# A nanobody on a HigA2-like helix-turn-helix domain

## The starting design and how it sits

The starting design is a 119-residue nanobody that lays all three CDR loops against a HigA2-like helix-turn-helix domain-containing protein from Pseudomonas.

Target sequence, possibly one domain of the protein: MTESNQAFSSIWDALEDSPAEAENMRIRTSLMTAIRDFIEVRQLSQADAAQLFNVTQPRISELQRGKIDLFSVDRLINMLAQGGMHVEVSVKTAA

Starting nanobody: QVQLVESGGGLVQAGGSLRLSCGASGTGFGILETGWYRQASGKQRELVASITFFGDTDYADSVKGRFTISRDNAKNTVYLQMNSLKPEDTAVYYCKADVYRSGSYYDYWGQGTQVTVSS

In silico complex, binder last:
């Protein structure tokens, strides 16, 4: 887990009564962070990112602002794949 | 119920500094995109500063370079650091935040905190 991903995901620790929701939100946050990092590293404009990820430019703006409710895990995985990234999933039991 | 609570207002001399805090009462909430607004007597409420979930900030021209918005996600709290205060900054300051709760997102306003800058 990267430092920036860990810092953003900590807000979901506040959902202590809803561990399933908290986990879903941590995953969405991680996937959105990966897309955001990709855009930053490649220095893509919002227009270029929209073309690459096959979404509208307002959708890129919403993602960069962290409008998590507008993005499902499915949509985020599809966007990552469109951008040439591979999503690896690892599941562990809580120790 | 969620309530946003502002704190840190008060009376300060021109050139001074104040730090406002905005937090949610209770647990089970995520504070997302947040803005600080102010309303001077007899005027419309105006946006002063905003911060996104990922920490990107924006400021009204009248406060750029003097005010800084920040967030502490571990404390679920957003701050407004106000430096080089002027009498024109006198107003009631409100936070407005998108709050995640129980699978849904809601916009909430705080009750406001008075900031008075004397010359």

Every structure here is computed, and every verdict on binding is inferred from those structures, with nothing measured. Numbering is sequential along each chain and follows no antibody scheme.

The binder's CDR2 sets Phe53 and Phe54 against a largely hydrophobic surface that includes target Phe8, Ile11, Trp12 and Met32. Beside them, binder Leu32 in CDR1 rests on target Trp12, and Tyr100 in CDR3 covers target Trp12, Leu15 and Met25. Salt bridges link binder Glu33 to target Arg65 and Lys67, binder Asp56 to target Arg36, and binder Asp98 to target Lys67.

Each step edits the parent sequence, meaning the best binder so far, and is judged against it.

## CDR3 and its CDR1 neighbours

Step 1 makes the edit Tyr100→Thr, removing the CDR3 ring that lies on target Trp12, Leu15 and Met25. It is predicted to be neutral, and the parent stands. Threonine still reaches target Trp12 and Met25 but not Leu15, and binder Leu32 slips off target Trp12. A large ring seems dispensable here.

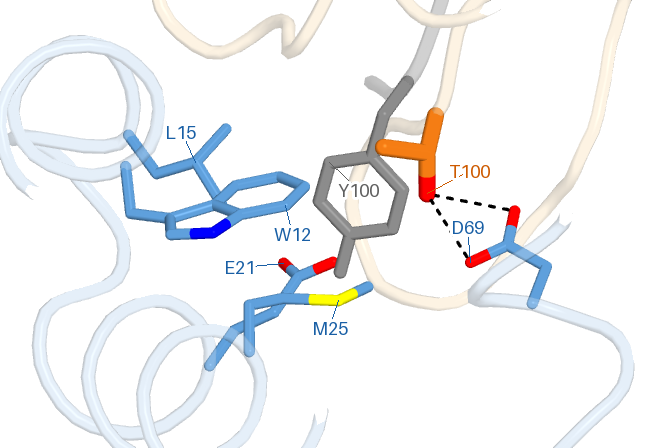
Tyr100→Thr, with the old side chain in gray, the new one in orange, and target Trp12, Leu15, Glu21, Met25 and Asp69 in blue. Each close-up shows one of several predicted models, with close polar atoms joined by dashes; the text follows the consensus of the predictions, so the two can differ.

Step 2 combines Phe29→Val in CDR1 with Tyr105→Ile in CDR3. Phe29 only grazes target Ile11, Ala14 and Leu15, while Tyr105 leans on target Asp69. The pair is expected to enhance affinity and enters the parent sequence. Ile105 keeps the Asp69 contact and Val29 stays peripheral. Binder Tyr100 now packs on target Glu21, and the backbone of framework Ala74 hydrogen-bonds to target Ser10. Shedding bulk may let the binder settle, though neither edit can be credited alone.

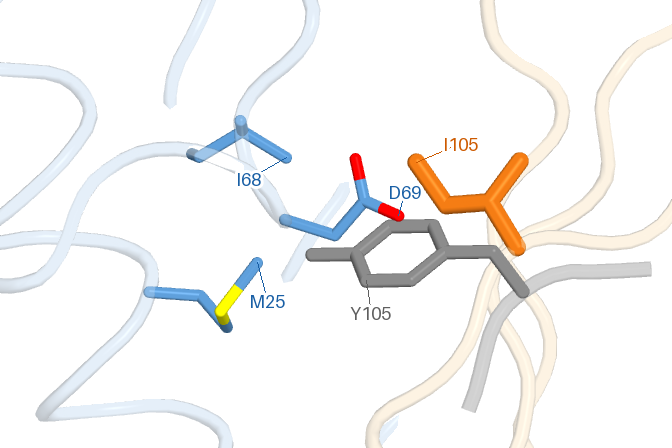
Tyr105→Ile beside target Met25, Ile68 and Asp69.

Step 3 tries Tyr100→Phe and Ser102→Lys, both in CDR3. Tyr100 packs on target Trp12, Leu15, Glu21 and Met25 and hydrogen-bonds to Glu21, which Ser102 merely brushes. No real change in affinity is expected, so neither edit is kept. Phenylalanine preserves the packing without the hydrogen bond, and lysine hardly meets target Glu21. The tyrosine hydroxyl appears to add little.

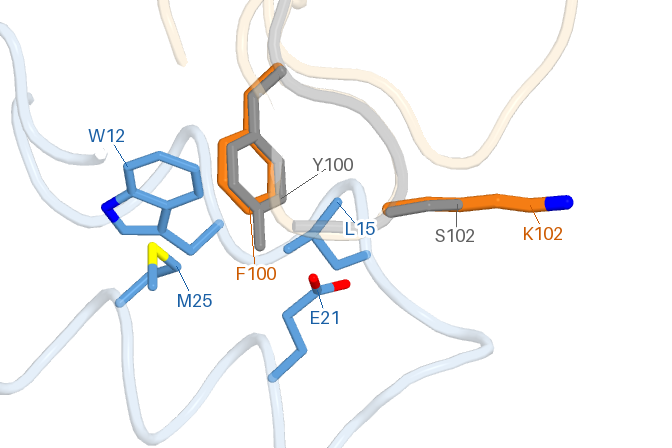
Tyr100→Phe and Ser102→Lys with target Trp12, Leu15, Glu21 and Met25.

## CDR1 at target Arg65, Lys67 and Trp12

Step 4, Glu33→Asp, shortens the acid that bridges target Arg65 and Lys67. The edit is predicted to be deleterious and is dropped. Aspartate holds only target Lys67, while binder Thr52 loses target Arg65 and Phe53 loses target Gly66. The charge is unchanged, so reach is the likely issue.

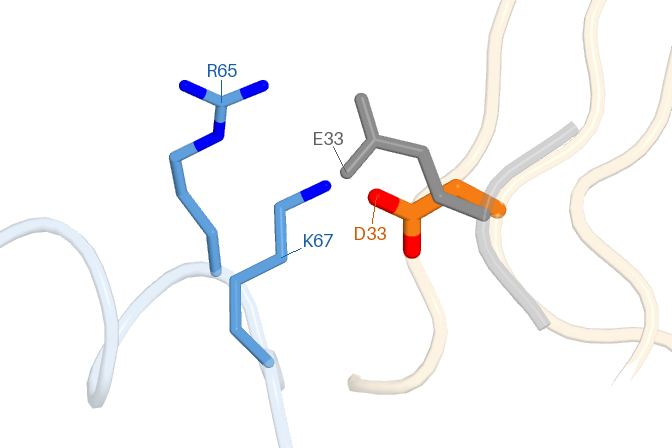
Glu33→Asp facing target Arg65 and Lys67.

In step 5, Leu32→Lys replaces the side chain resting on target Trp12. A large reduction in affinity is expected, and leucine stays. The variant cannot be placed on the target with confidence, so its contacts are unknown. Plausibly, a positive charge is costly in a hydrophobic spot near target Lys67.

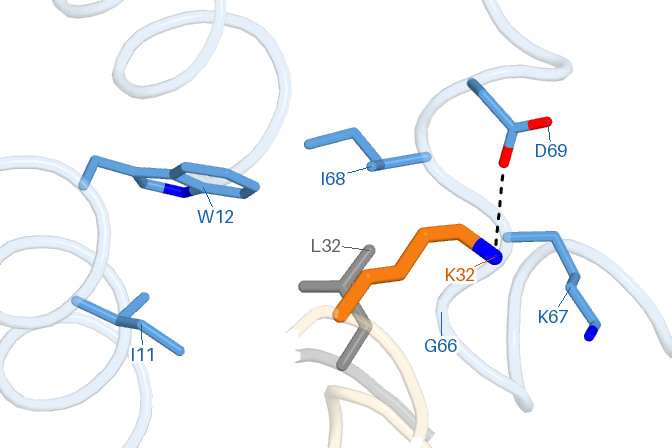
Leu32→Lys among target Ile11, Trp12, Gly66, Lys67, Ile68 and Asp69.

## The CDR2 pocket and the acidic edge

Step 6 pairs Phe54→Trp with Ile105→Ser. Phe54 sits against target Phe8, Met32, Arg36 and Gly66, and Ile105 against target Asp69. Together they are predicted to be beneficial, and both are carried forward. Tryptophan extends to target Thr29, Gln64 and Ile68 and hydrogen-bonds to the backbone of target Leu63. Serine hydrogen-bonds to target Asp69 through both side chain and backbone. Framework bonds to target Ala7 and Ser10 disappear. A fuller pocket or a polar partner for the acid could each explain the gain.

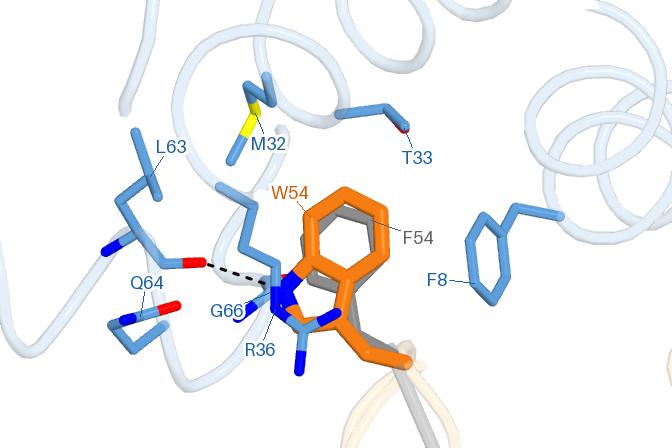
Phe54→Trp with target Phe8, Met32, Arg36, Leu63, Gln64 and Gly66.

Step 7 applies Glu33→Asp to this new parent, where the glutamate still spans target Arg65 and Lys67. It is expected to reduce affinity and is not retained. This time aspartate keeps Arg65 and gives up Lys67. Binder Leu32 and Phe53 both leave target Trp12, and Tyr100 picks up target Glu16. The shorter acid seems unable to serve both partners without disturbing its neighbours.

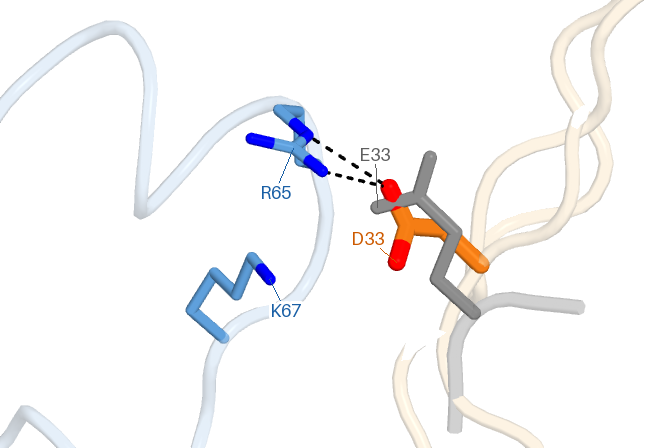
Glu33→Asp next to target Arg65 and Lys67.

Step 8 introduces Tyr100→His and Ser102→Lys. Tyr100 now packs on target Trp12, Leu15, Glu21, Met25 and Asp69 and bonds to Glu21, while Ser102 scarcely reaches Glu21. The prediction is enhanced affinity, making this the parent sequence. Histidine hydrogen-bonds to both target Glu21 and Asp69 while still covering Trp12, Leu15 and Met25, and binder Glu33 gains packing on target Arg65. A ring with two polar nitrogens suits a hydrophobic patch flanked by acids. Lys102 stays marginal, so histidine is the likelier cause, although it is not tested alone.

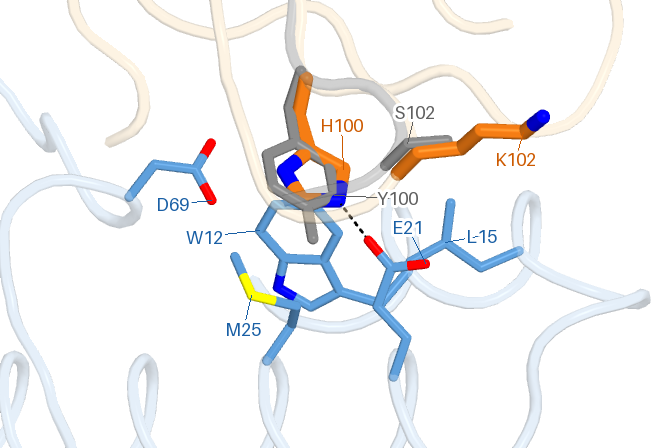
Tyr100→His and Ser102→Lys with target Trp12, Leu15, Glu21, Met25 and Asp69.

Step 9 changes the CDR3 tip with Arg101→Asn and Gly103→Leu. Arg101 skims target Glu21, and the Gly103 backbone hydrogen-bonds to it. Affinity is expected to fall, so the parent is unchanged. The backbone bond vanishes and neither new side chain makes firm contact. The turn may need glycine's flexibility, or the loss of positive charge near target acids may matter.

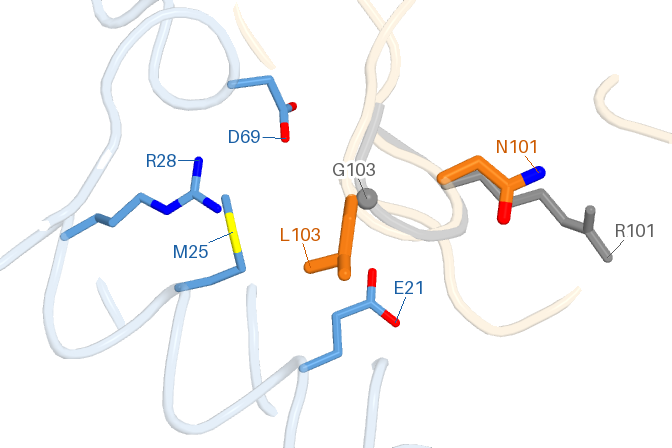
Gly103→Leu and Arg101→Asn near target Glu21, Met25, Arg28 and Asp69.

## Salt bridges and the surface around target Trp12

Step 10 joins Glu33→Asp with Asp56→Gln in CDR2. Glu33 pairs with target Arg65 and Lys67, and Asp56 with target Arg36. The combination is predicted to be strongly deleterious and is discarded. Gln56 loses the Arg36 bridge. Asp33 manages both of its bridges here, but binder Leu32 leaves target Trp12, Phe53 leaves target Thr29, and His100 trades target Glu21 for Glu16. The missing charge probably compounds the cost of the shorter acid.

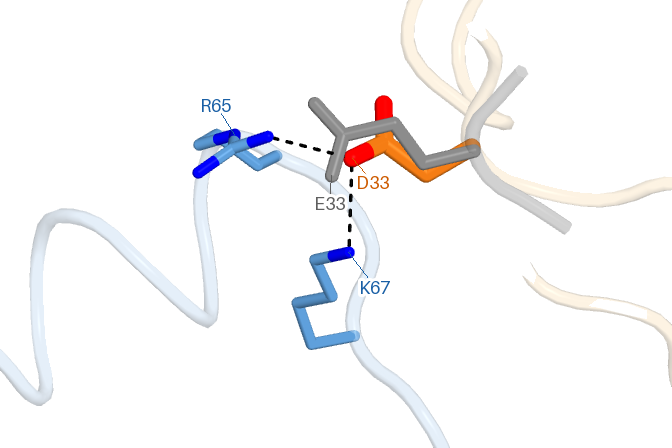
Glu33→Asp with target Arg65 and Lys67.

Step 11, Leu32→Val, trims the residue lying on target Trp12. Reduced affinity is expected, and the edit is set aside. Valine makes only glancing contact with target Trp12 and Gly66. With step 5, this suggests that the position needs leucine's length as well as its hydrophobicity.

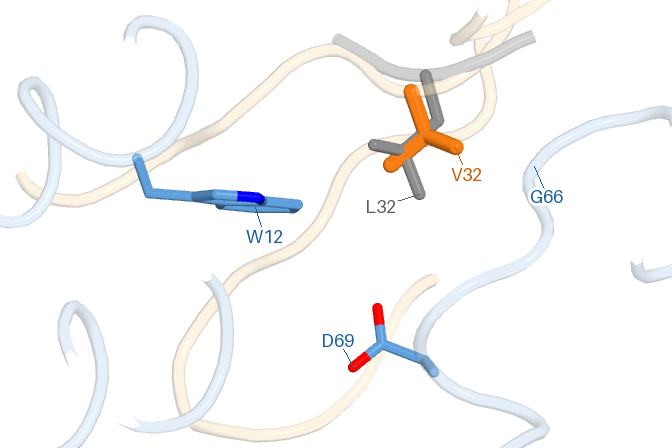
Leu32→Val near target Trp12, Gly66 and Asp69.

Step 12 makes Phe53→Trp and Arg101→Lys. Phe53 nestles among target Phe8, Ile11, Trp12, Thr29, Gly66 and Ile68, whereas Arg101 is at the fringe of target Glu21. The pair is predicted to be deleterious and goes no further. Trp53 loses target Ile11 and Gly66, Lys101 has no stable contact, and binder His100 and Gly103 both lose their bonds to target Glu21. The larger ring may fit poorly, or arginine may help position CDR3.

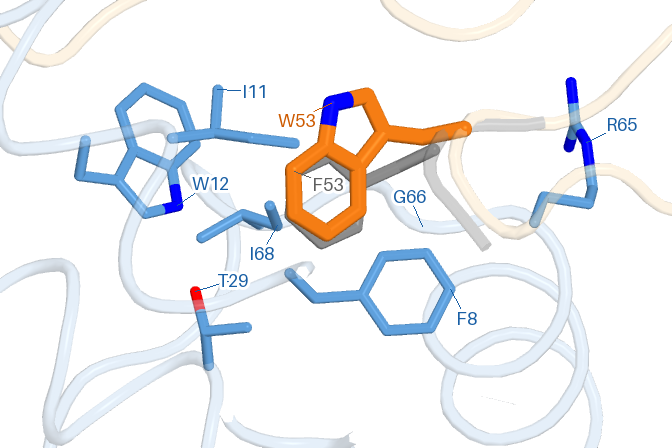
Phe53→Trp among target Phe8, Ile11, Trp12, Thr29, Gly66 and Ile68.

Step 13 takes the same well-packed ring the other way with Phe53→Leu, and adds Ser104→Arg at a CDR3 position that grazes target Asp69. The predicted effect is neutral, leaving the parent in place. Leu53 retains only target Gly66, and Arg104 remains peripheral. Binder Leu32 gains target Ile68 and Ser105 regains its backbone bond to target Asp69, but the contacts do not really explain why so much lost packing is tolerated.

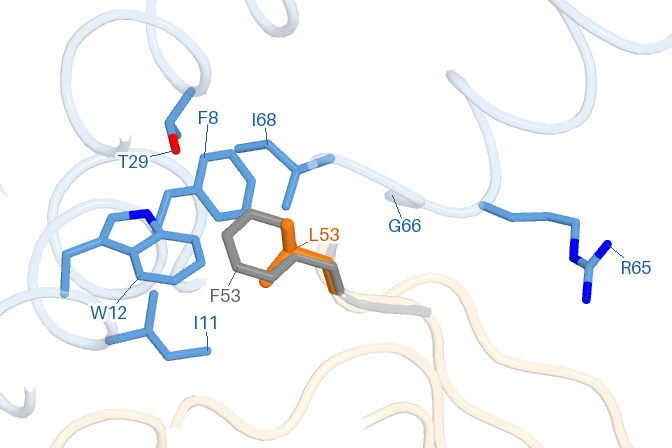
Phe53→Leu with target Phe8, Ile11, Trp12, Thr29, Gly66 and Ile68.

## CDR1 along target Ile11 and Leu15, and the loops beside it

Step 14 is Ile31→Trp, at a CDR1 residue that only brushes target Ile11. It is expected to reduce affinity sharply and is rejected. Tryptophan finds no lasting target contact, and the small changes elsewhere do not account for the drop. Ile31 may instead support the shape of its own loop.

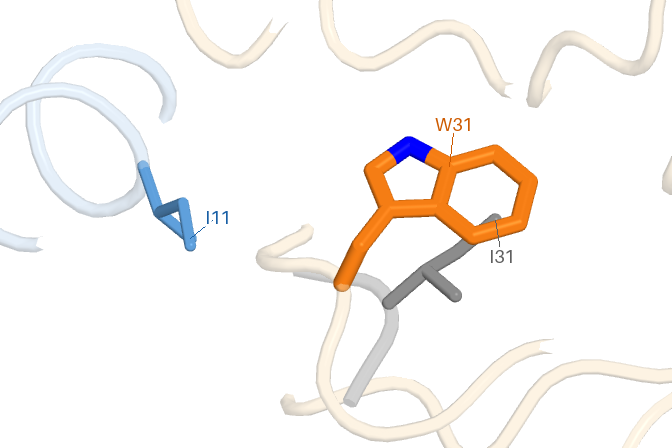
Ile31→Trp near target Ile11.

Step 15 couples Ile31→Leu, at that same light contact with target Ile11, to Asp98→Ala, at the CDR3 acid paired with target Lys67. A large loss of affinity is predicted, and neither is kept. Neither new residue holds the target, and the binder shifts, pulling its Leu32 off target Trp12 and its Phe53 off target Ile11 and Thr29. The lost salt bridge, an altered CDR1 or both could be responsible.

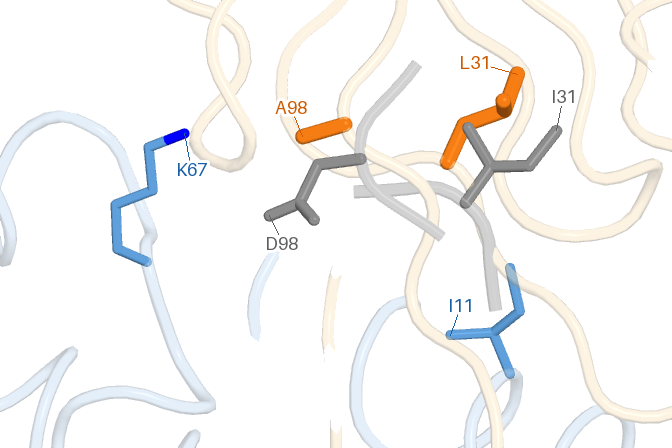
Ile31→Leu and Asp98→Ala with target Ile11 and Lys67.

Step 16 brings Gly28→Ala in CDR1 and Thr52→Ile in CDR2. Gly28 lightly touches target Ala14 and Leu15, and Thr52 lies against target Arg65. Affinity is expected to hold steady, and the parent remains. Alanine packs on target Leu15 and isoleucine keeps Arg65, while binder Glu33 loses its packing on that arginine. Both sites seem to accept extra carbon without much reward.

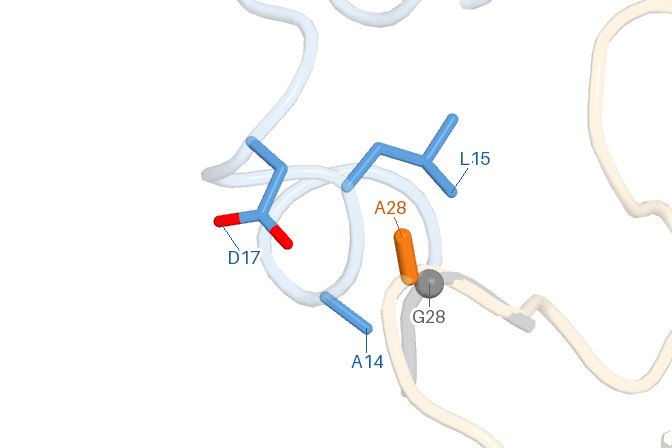
Gly28→Ala beside target Ala14, Leu15 and Asp17.

Step 17 tests Trp54→Phe with Asp98→Glu. Trp54 fills the pocket around target Phe8, Met32 and Arg36 and bonds to the target Leu63 backbone, and Asp98 bridges target Lys67. These edits are predicted to be neutral and are not adopted. Phenylalanine gives up target Thr29, Gln64 and the Leu63 bond, while glutamate preserves the bridge. Either aromatic seems workable, which cautions against crediting step 6 to tryptophan alone.

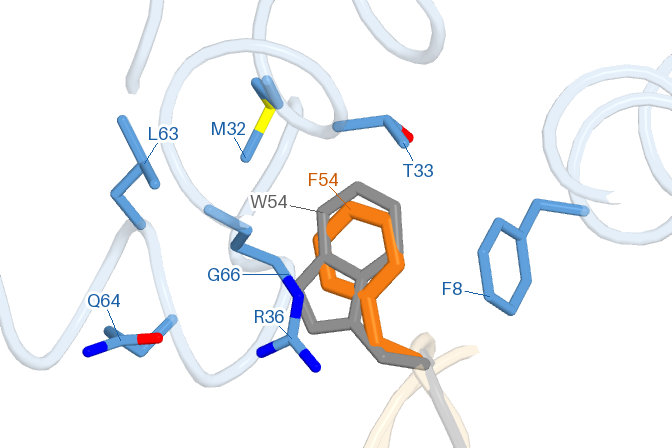
Trp54→Phe with target Phe8, Met32, Arg36, Leu63, Gln64 and Gly66.

Step 18 combines Glu33→Asp, at the bridge to target Arg65 and Lys67, with His100→Met, at the ring bonded to target Glu21 and Asp69. Affinity is expected to drop steeply, so the parent stays. Methionine packs only on target Trp12 and Met25 and makes neither hydrogen bond. Asp33 keeps both bridges, but binder Leu32 again leaves target Trp12. Losing histidine's polar contacts likely adds to the aspartate penalty.

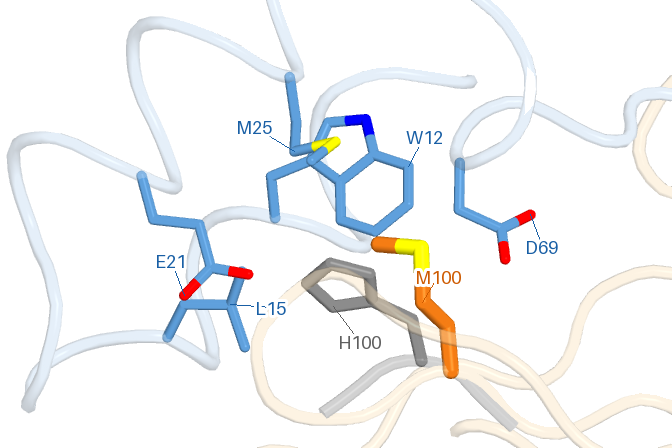
His100→Met with target Trp12, Leu15, Glu21, Met25 and Asp69.

Step 19, Gly30→Ile, adds a side chain where CDR1 barely meets target Ile11. It is predicted to be beneficial and is carried forward. Isoleucine packs on target Ile11, Trp12 and Leu15, while binder His100 gives up Leu15. The gain probably comes from covering hydrophobic surface that glycine cannot reach.

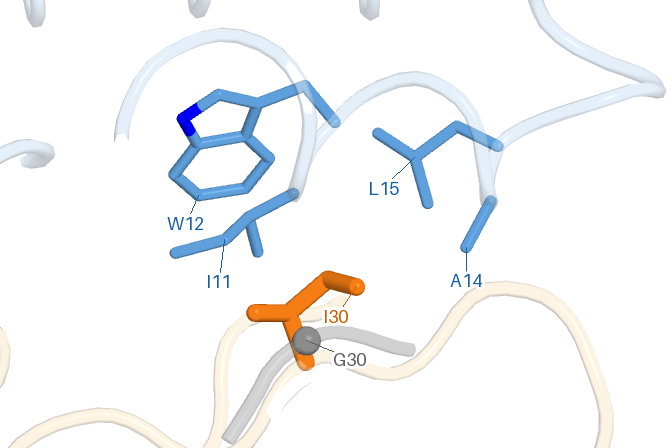
Gly30→Ile against target Ile11, Trp12, Ala14 and Leu15.

## The whole interface

The step 19 design is the best overall, with a confidently modelled interface and a predicted affinity far above that of the start. It carries Phe29→Val, Gly30→Ile, Phe54→Trp, Tyr100→His, Ser102→Lys and Tyr105→Ser.

Final nanobody: QVQLVESGGGLVQAGGSLRLSCGASGTGVIILETGWYRQASGKQRELVASITFWGDTDYADSVKGRFTISRDNAKNTVYLQMNSLKPEDTAVYYCKADVHRKGSSYDYWGQGTQVTVSS

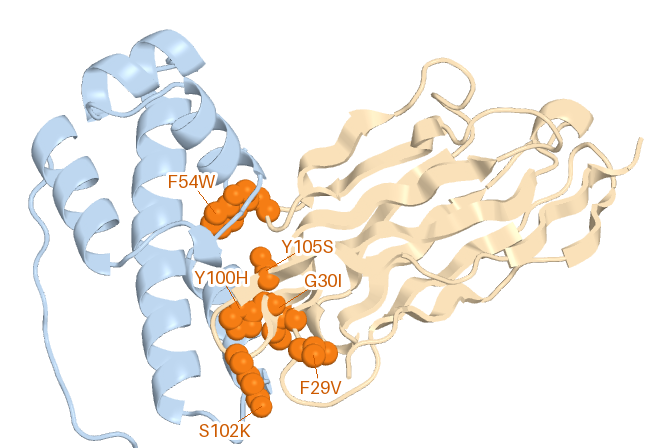
The final complex, with the target in pale blue, the binder in pale orange, and side chains that differ from the start as orange spheres.

The predictions favor hydrophobic cover for target Phe8, Ile11, Trp12, Leu15 and Met32. On the binder, that means isoleucine at 30, leucine at 32, phenylalanine at 53 (though leucine is tolerated alongside Arg104) and an aromatic at 54.

Around this core they favor complementary polar groups. Binder Glu33 has the reach for target Arg65 and Lys67, Asp56 meets target Arg36, and either acid at 98 serves target Lys67. Target Glu21 and Asp69 are well matched by binder His100 and the Gly103 backbone, with Ser105 alongside.

The clearest things to avoid are aspartate at binder position 33, lysine or valine at 32, and tryptophan at 31, where isoleucine is safest despite its slight contact. On the weaker evidence of paired edits, the predictions also disfavor neutralizing 56 or 98, enlarging 53 or 103, replacing Arg101, and placing methionine at 100.